# Fitting a nanobody to a cold-shock domain

The surface this nanobody covers is a sheet of strands bearing exposed aromatic side chains, bordered by polar loops. It belongs to the target, a CSD domain-containing protein from Weissella.

Target sequence: MEKIKGEVKTWNDQQGFGYISSLGEDDVFVHFSAIQAYEKNLTVGEEVQLVVVPGVRGPQAALVEKMRHENEGK

Starting nanobody: QVQLVESGGGLVQAGGSLRLSCGASGTTDGIRVMGWYRQASGKQRELVASIPDFGATKYADSVKGRFTISRDNAKNTVYLQMNSLKPEDTAVYYCKADEWRRGRNTEYWGQGTQVTVSS

Numbering runs sequentially along each chain and follows no antibody scheme. The nanobody's binding loops, CDR1 to CDR3, cover target Phe17, Tyr19, Phe29 and His31, and its framework meets target Gln14 and Gln15. Both loops and framework reach target Arg57.

Every structure and binding effect here comes from computation, not experiment. Each candidate carries mutations of the incumbent, the best nanobody so far.

## The aromatic face and its borders

What happens with leucine in place of Val33, alanine in place of Thr57 and arginine in place of Trp100?

Prediction: The candidate is far inferior by the score, and the starting design stays. Val33 in CDR1 rests on target Phe17 and Phe29, Thr57 in CDR2 grazes target Phe32, and Trp100 in CDR3 covers target Lys9, Thr10, Tyr19 and Asp27. Disturbed aromatic packing is plausible, but the candidate has no reliable placement to confirm it.

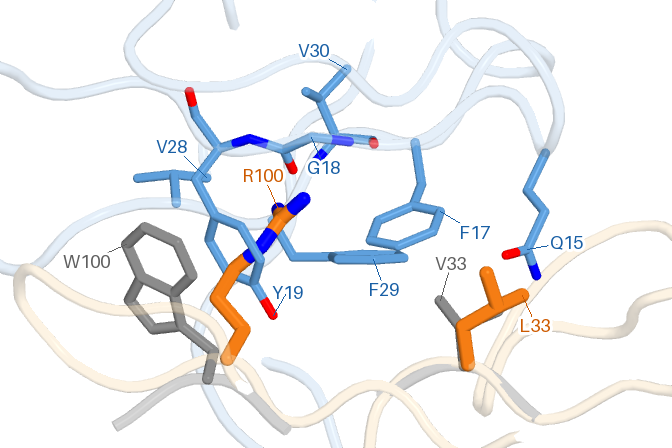
Arginine in place of Trp100 and leucine in place of Val33 are overlaid on the earlier pose near target Phe17, Tyr19 and Phe29, with old side chains gray, new ones orange and target residues blue. Here and below, any dashes link polar atoms that lie close in one sampled model; the description keeps to bonds found in a majority of the models.

How does CDR2 respond to glutamine in place of Phe54 and glycine in place of Ala56?

Prediction: The pair is expected to strengthen binding, and this candidate becomes the incumbent. Phe54 lay against target Gln60, whereas Gln54 meets target Val56 and hydrogen-bonds to its backbone. Gly56 keeps the backbone hydrogen bond to target His31. Elsewhere, binder Arg32 gains contact with target Gly58, and binder Asn73 a backbone hydrogen bond to target Arg57. A more flexible, polar loop may settle better, though neither mutation can be credited alone.

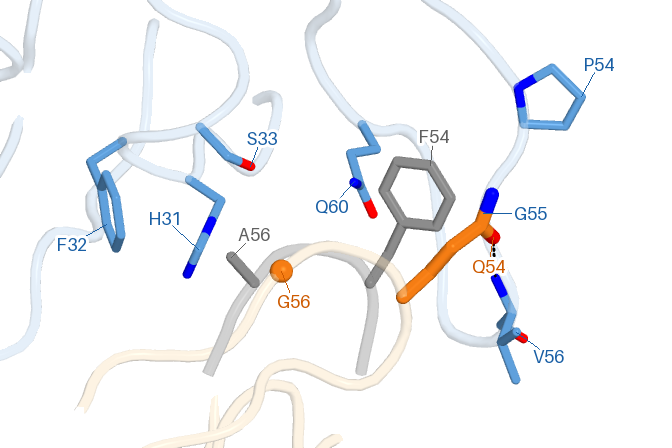
Glutamine in place of Phe54 and glycine in place of Ala56 appear with target His31, Val56 and Gln60.

What about valine in place of Gly56 and, in CDR3, asparagine in place of Asp98?

Prediction: By the score, this candidate is inferior. Val56 keeps the bond to target His31 and adds contact with target Phe32 and Ser33. Asn98 stays against target Phe17 and adds a hydrogen bond to target Gln15. These gains do not explain the decline, so extra contacts alone are a poor guide.

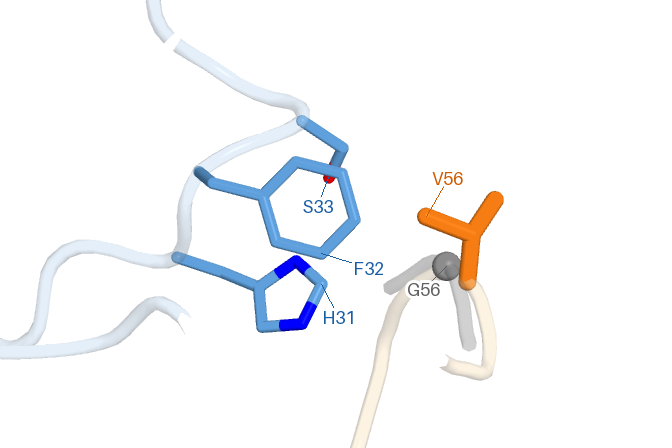
Valine in place of Gly56 is shown beside target His31, Phe32 and Ser33.

What follows from glutamine in place of Val33 and arginine in place of Ser50?

Prediction: Modelled binding weakens greatly, and no dependable complex emerges. In the incumbent, Val33 touches target Phe17 and Phe29, while Ser50 in CDR2 hydrogen-bonds to target Gln15. Longer polar side chains may crowd either site.

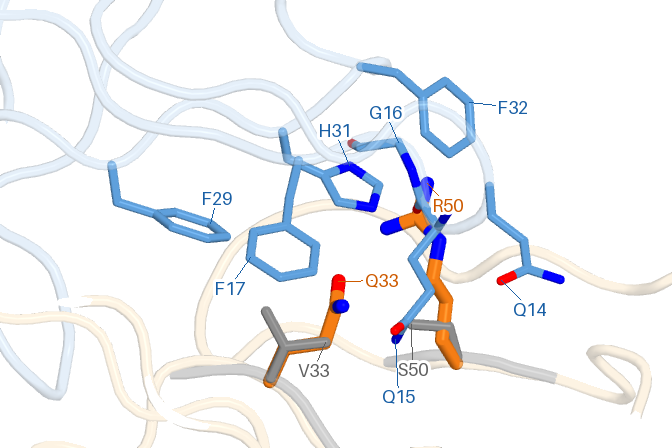
Glutamine in place of Val33 and arginine in place of Ser50 are overlaid on the earlier pose near target Gln15, Phe17 and Phe29.

## Target Tyr19, Arg57 and Gln15

How does tyrosine in place of Trp100 compare?

Prediction: It is about level by the score and is not adopted. Tyrosine keeps tryptophan's contact with target Tyr19 and Asp27, loses target Thr10, and hydrogen-bonds to target Lys9 and Asp27. New polar bonds may offset the smaller ring.

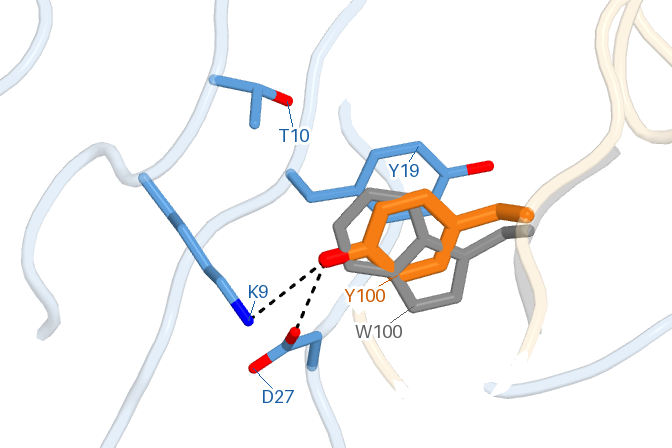
Tyrosine in place of Trp100 appears with target Lys9, Thr10, Tyr19 and Asp27.

And aspartate in place of Thr28, in CDR1?

Prediction: Computed binding is essentially unchanged, so Thr28 stays. Its backbone hydrogen bond to target Arg57 gives way to a faint contact, while binder Asn73 gains contact with target Val56. The new negative charge forms no salt bridge with the arginine.

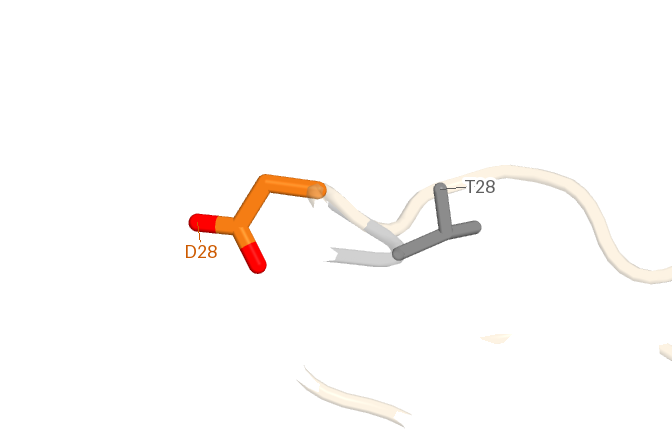
Aspartate in place of Thr28 is shown with no target residue near enough to draw.

What comes of threonine in place of Gly56, asparagine in place of Lys58 and serine in place of Lys96?

Prediction: The combination is far inferior by the score and cannot be placed with confidence. In the incumbent, Gly56 bonds to target His31, Lys58 in CDR2 to the backbone of target Asp13 and Gln14, and Lys96 in CDR3 to target Gln15. The lysines' shorter replacements may fail to reach, or threonine may constrain the loop.

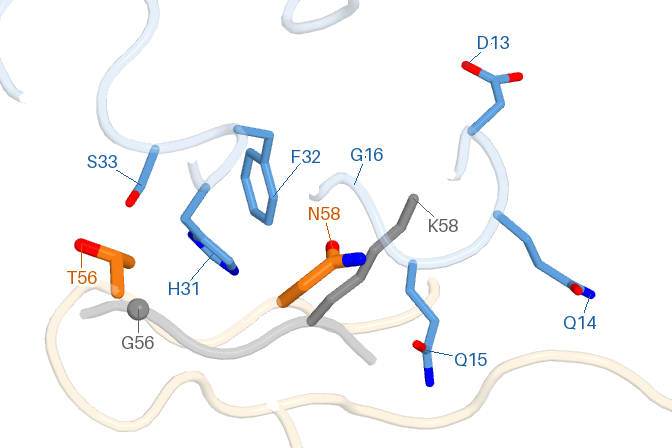
Asparagine in place of Lys58 and threonine in place of Gly56 appear with target Asp13, Gln14, Gln15 and His31.

What if serine in place of Lys96 comes with threonine in place of Val33?

Prediction: These mutations are expected to weaken binding sharply, leaving the bound arrangement uncertain. Threonine resembles valine in shape but would bring a hydroxyl toward target Phe17 and Phe29, and serine may lose the bond to target Gln15. Either could be responsible.

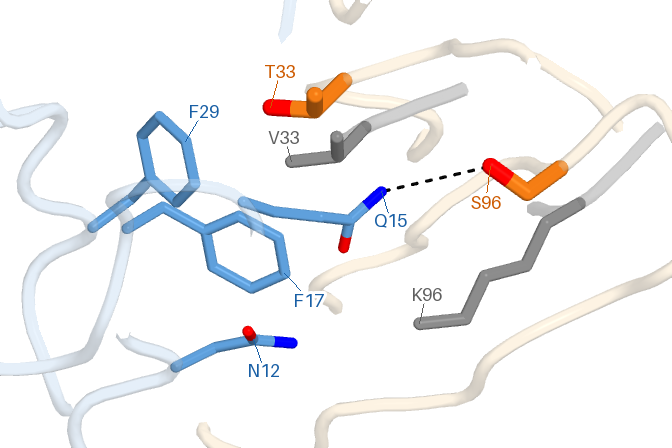
Threonine in place of Val33 and serine in place of Lys96 are drawn with target Gln15, Phe17 and Phe29.

## Around the target's Arg57 loop

How do tyrosine in place of Asp53 and methionine in place of Trp100 fare?

Prediction: They are far inferior by the score, with no trustworthy pose. Asp53 in CDR2 lies against target Arg57 and hydrogen-bonds to its backbone, while Trp100 covers target Tyr19. The candidate gives up both an acid beside a positive charge and a ring beside a ring.

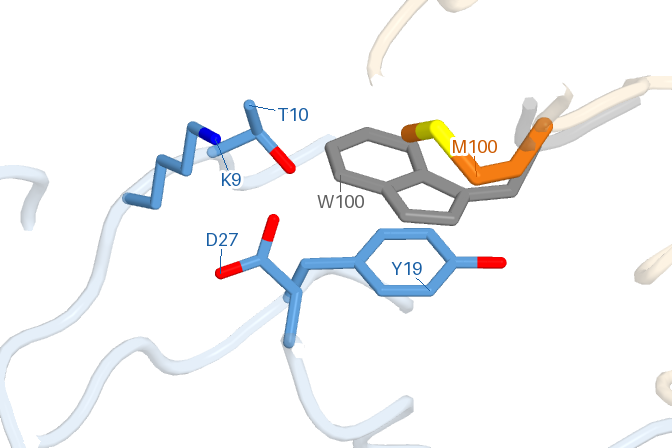
Methionine in place of Trp100 is overlaid on the earlier pose near target Tyr19 and Asp27.

What does lysine in place of Arg32 do in CDR1?

Prediction: It greatly weakens modelled binding, and its contacts are unresolved. Arg32 lies along target Phe29, Arg57 and Gly58 and hydrogen-bonds to the backbone of target Pro59. Lysine preserves the charge, so arginine's flat guanidinium group probably matters.

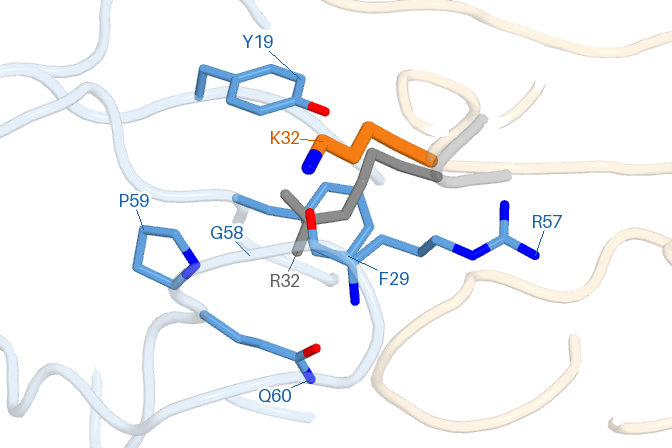
Lysine in place of Arg32 is overlaid on the earlier pose near target Phe29, Arg57 and Pro59.

And glutamine in place of Arg32?

Prediction: This too is far inferior by the score and lacks a reliable placement. Glutamine can donate hydrogen bonds, but may be too short to span target Phe29 and the Arg57 loop as arginine does.

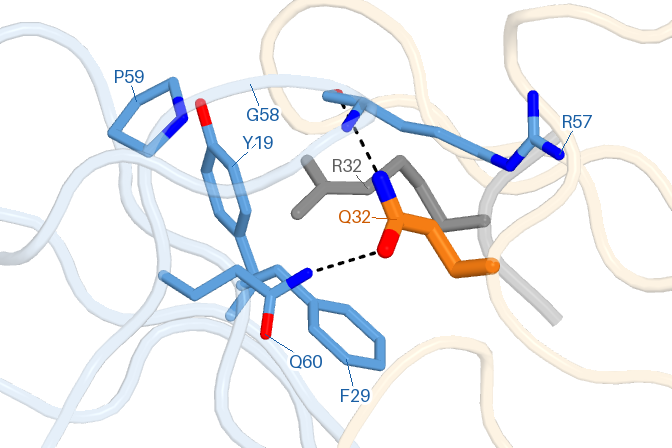
Glutamine in place of Arg32 appears with target Phe29, Arg57 and Pro59.

What is the effect of glutamine in place of Asp53?

Prediction: Binding is expected to weaken greatly, and no convincing complex forms. Glutamine is longer than aspartate and neutral, which suggests that a short acid suits target Arg57. Asp53 may also offset binder Arg71, whose positive charge lies close to that target arginine.

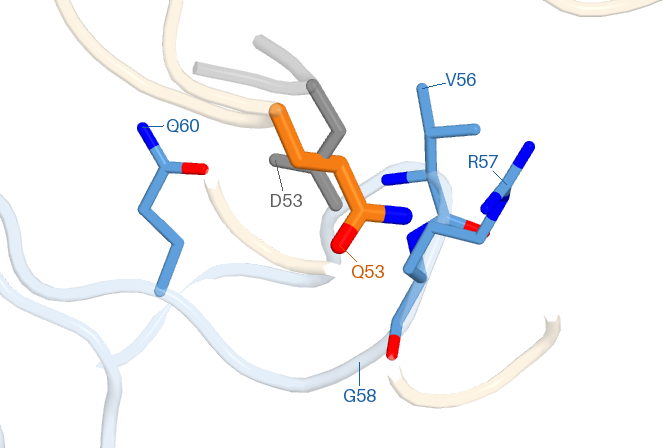
Glutamine in place of Asp53 is overlaid on the earlier pose near target Val56, Arg57 and Gln60.

What if glutamine in place of Asp53 joins tyrosine in place of Gly56 and glycine in place of Asp98?

Prediction: The candidate is far inferior by the score, and its pose is uncertain. Gln53 was damaging alone, so little can be inferred about adding bulk near target His31 or removing the side chain against target Phe17.

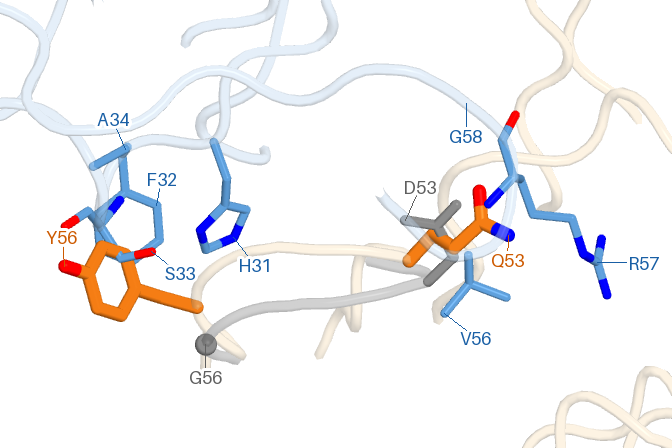
Tyrosine in place of Gly56 and glutamine in place of Asp53 are overlaid on the earlier pose near target His31, Phe32 and Arg57.

## The rim of the interface

What results from threonine in place of Gln54, methionine in place of Lys58 and tyrosine in place of Trp100?

Prediction: The candidate is superior by the score, and all three mutations carry forward. Thr54 trades target Val56 for Phe29 and Gln60. Met58 loses lysine's hydrogen bonds but still rests on target Gln15 and Phe32, suggesting that a long nonpolar chain suffices. Tyr100 touches target Tyr19 and hydrogen-bonds to target Asp27. It was neutral alone, so the gain may involve the other mutations.

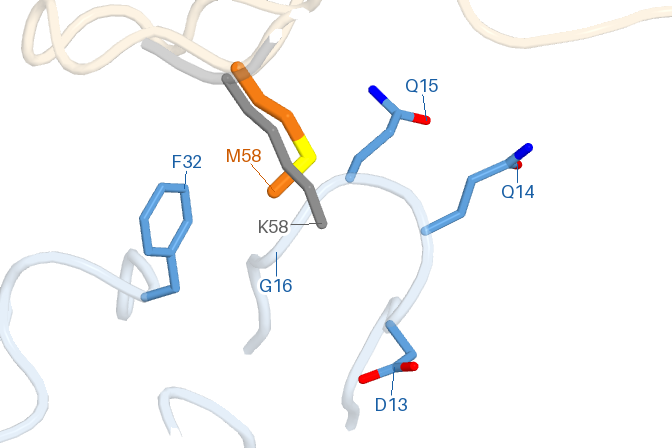
Methionine in place of Lys58 is shown with target Asp13, Gln14, Gln15 and Phe32.

How about leucine in place of Thr57 and tryptophan in place of Tyr100?

Prediction: Computed binding weakens greatly. Thr57 skims target His31 and Phe32, and Leu57 only the latter. Trp100 loses the hydrogen bond to target Asp27 but adds contact with target Lys9 and Thr10. These shifts do not explain so large a drop, though the earlier tie between the rings casts suspicion on leucine.

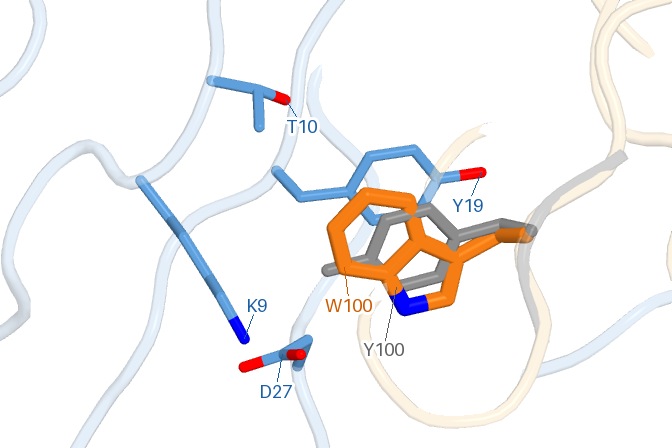
Tryptophan in place of Tyr100 appears with target Lys9, Thr10, Tyr19 and Asp27.

What does arginine in place of Gly30 bring to CDR1?

Prediction: Superior by the score, this candidate becomes the incumbent. Glycine had no consistent target contact, and arginine only brushes target Arg57 and Gly58. Binder Asn73 now leans on target Arg57, while binder Thr28 loses its bond to it. The benefit may be indirect, as the contacts give no clear cause.

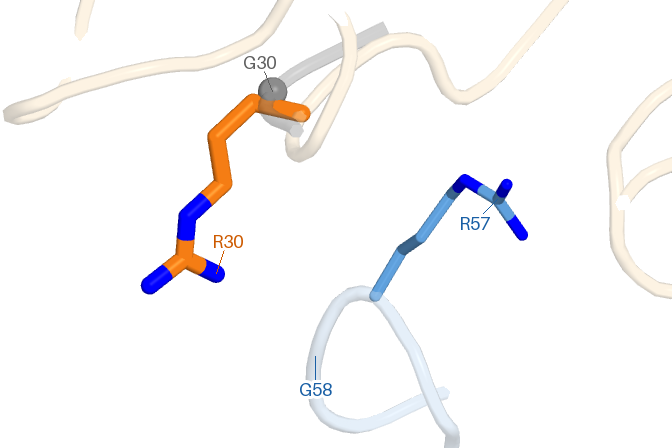
Arginine in place of Gly30 is drawn with target Arg57 and Gly58.

What happens with glutamate in place of Ile31, isoleucine in place of Arg32 and lysine in place of Asp98?

Prediction: Together they are expected to weaken binding greatly, and no pose is dependable. Ile31 and Arg32 in CDR1 both hydrogen-bond with target Arg57, and Asp98 touches target Phe17. Losing Arg32 could be enough, judging by its single mutations.

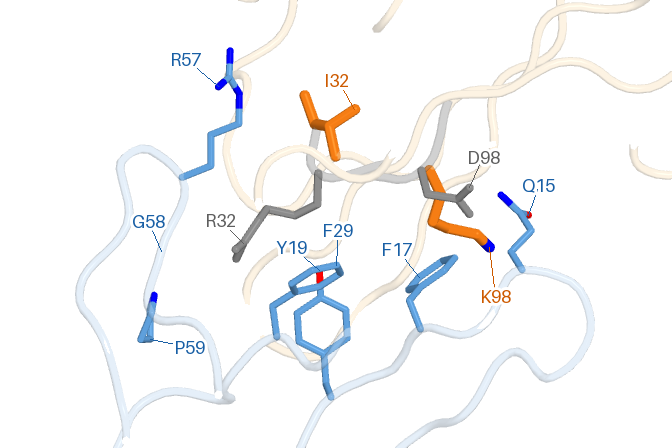
Isoleucine in place of Arg32 and lysine in place of Asp98 are overlaid on the earlier pose near target Phe17, Phe29 and Arg57.

## The whole interface

The best design carries the new residues Arg30, Thr54, Gly56, Met58 and Tyr100. It is far superior to the start by the score, and its interface is predicted with confidence.

Final nanobody: QVQLVESGGGLVQAGGSLRLSCGASGTTDRIRVMGWYRQASGKQRELVASIPDTGGTMYADSVKGRFTISRDNAKNTVYLQMNSLKPEDTAVYYCKADEYRRGRNTEYWGQGTQVTVSS

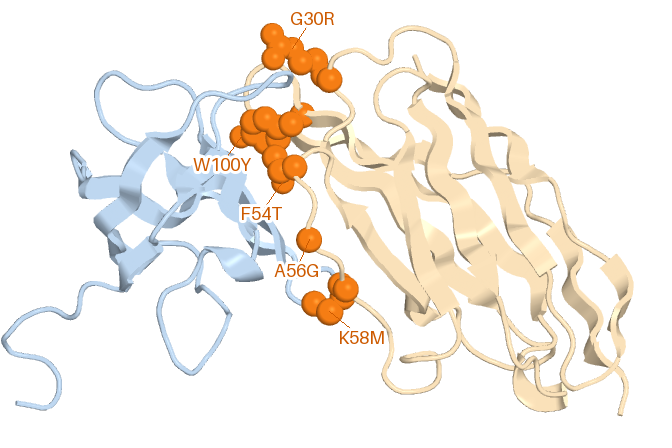
The final complex shows the target in pale blue and the binder in pale orange, with side chains that differ from the start as orange spheres.

The predictions most clearly favor keeping binder Arg32 and Asp53 against the target's Arg57 loop, where even lysine for the arginine or glutamine for the aspartate fares badly. With less direct evidence, they favor small, nonpolar Val33 on target Phe17 and Phe29, and hydrogen-bonding Ser50 and Lys96 at target Gln15.

Around these, they favor an aromatic ring at binder position 100 against target Tyr19, arginine at 30, and the combination of threonine at 54 and 57, glycine at 56 and methionine at 58. They discourage larger or polar side chains at 33 and bulk at 56, although those mutations were only tried alongside others.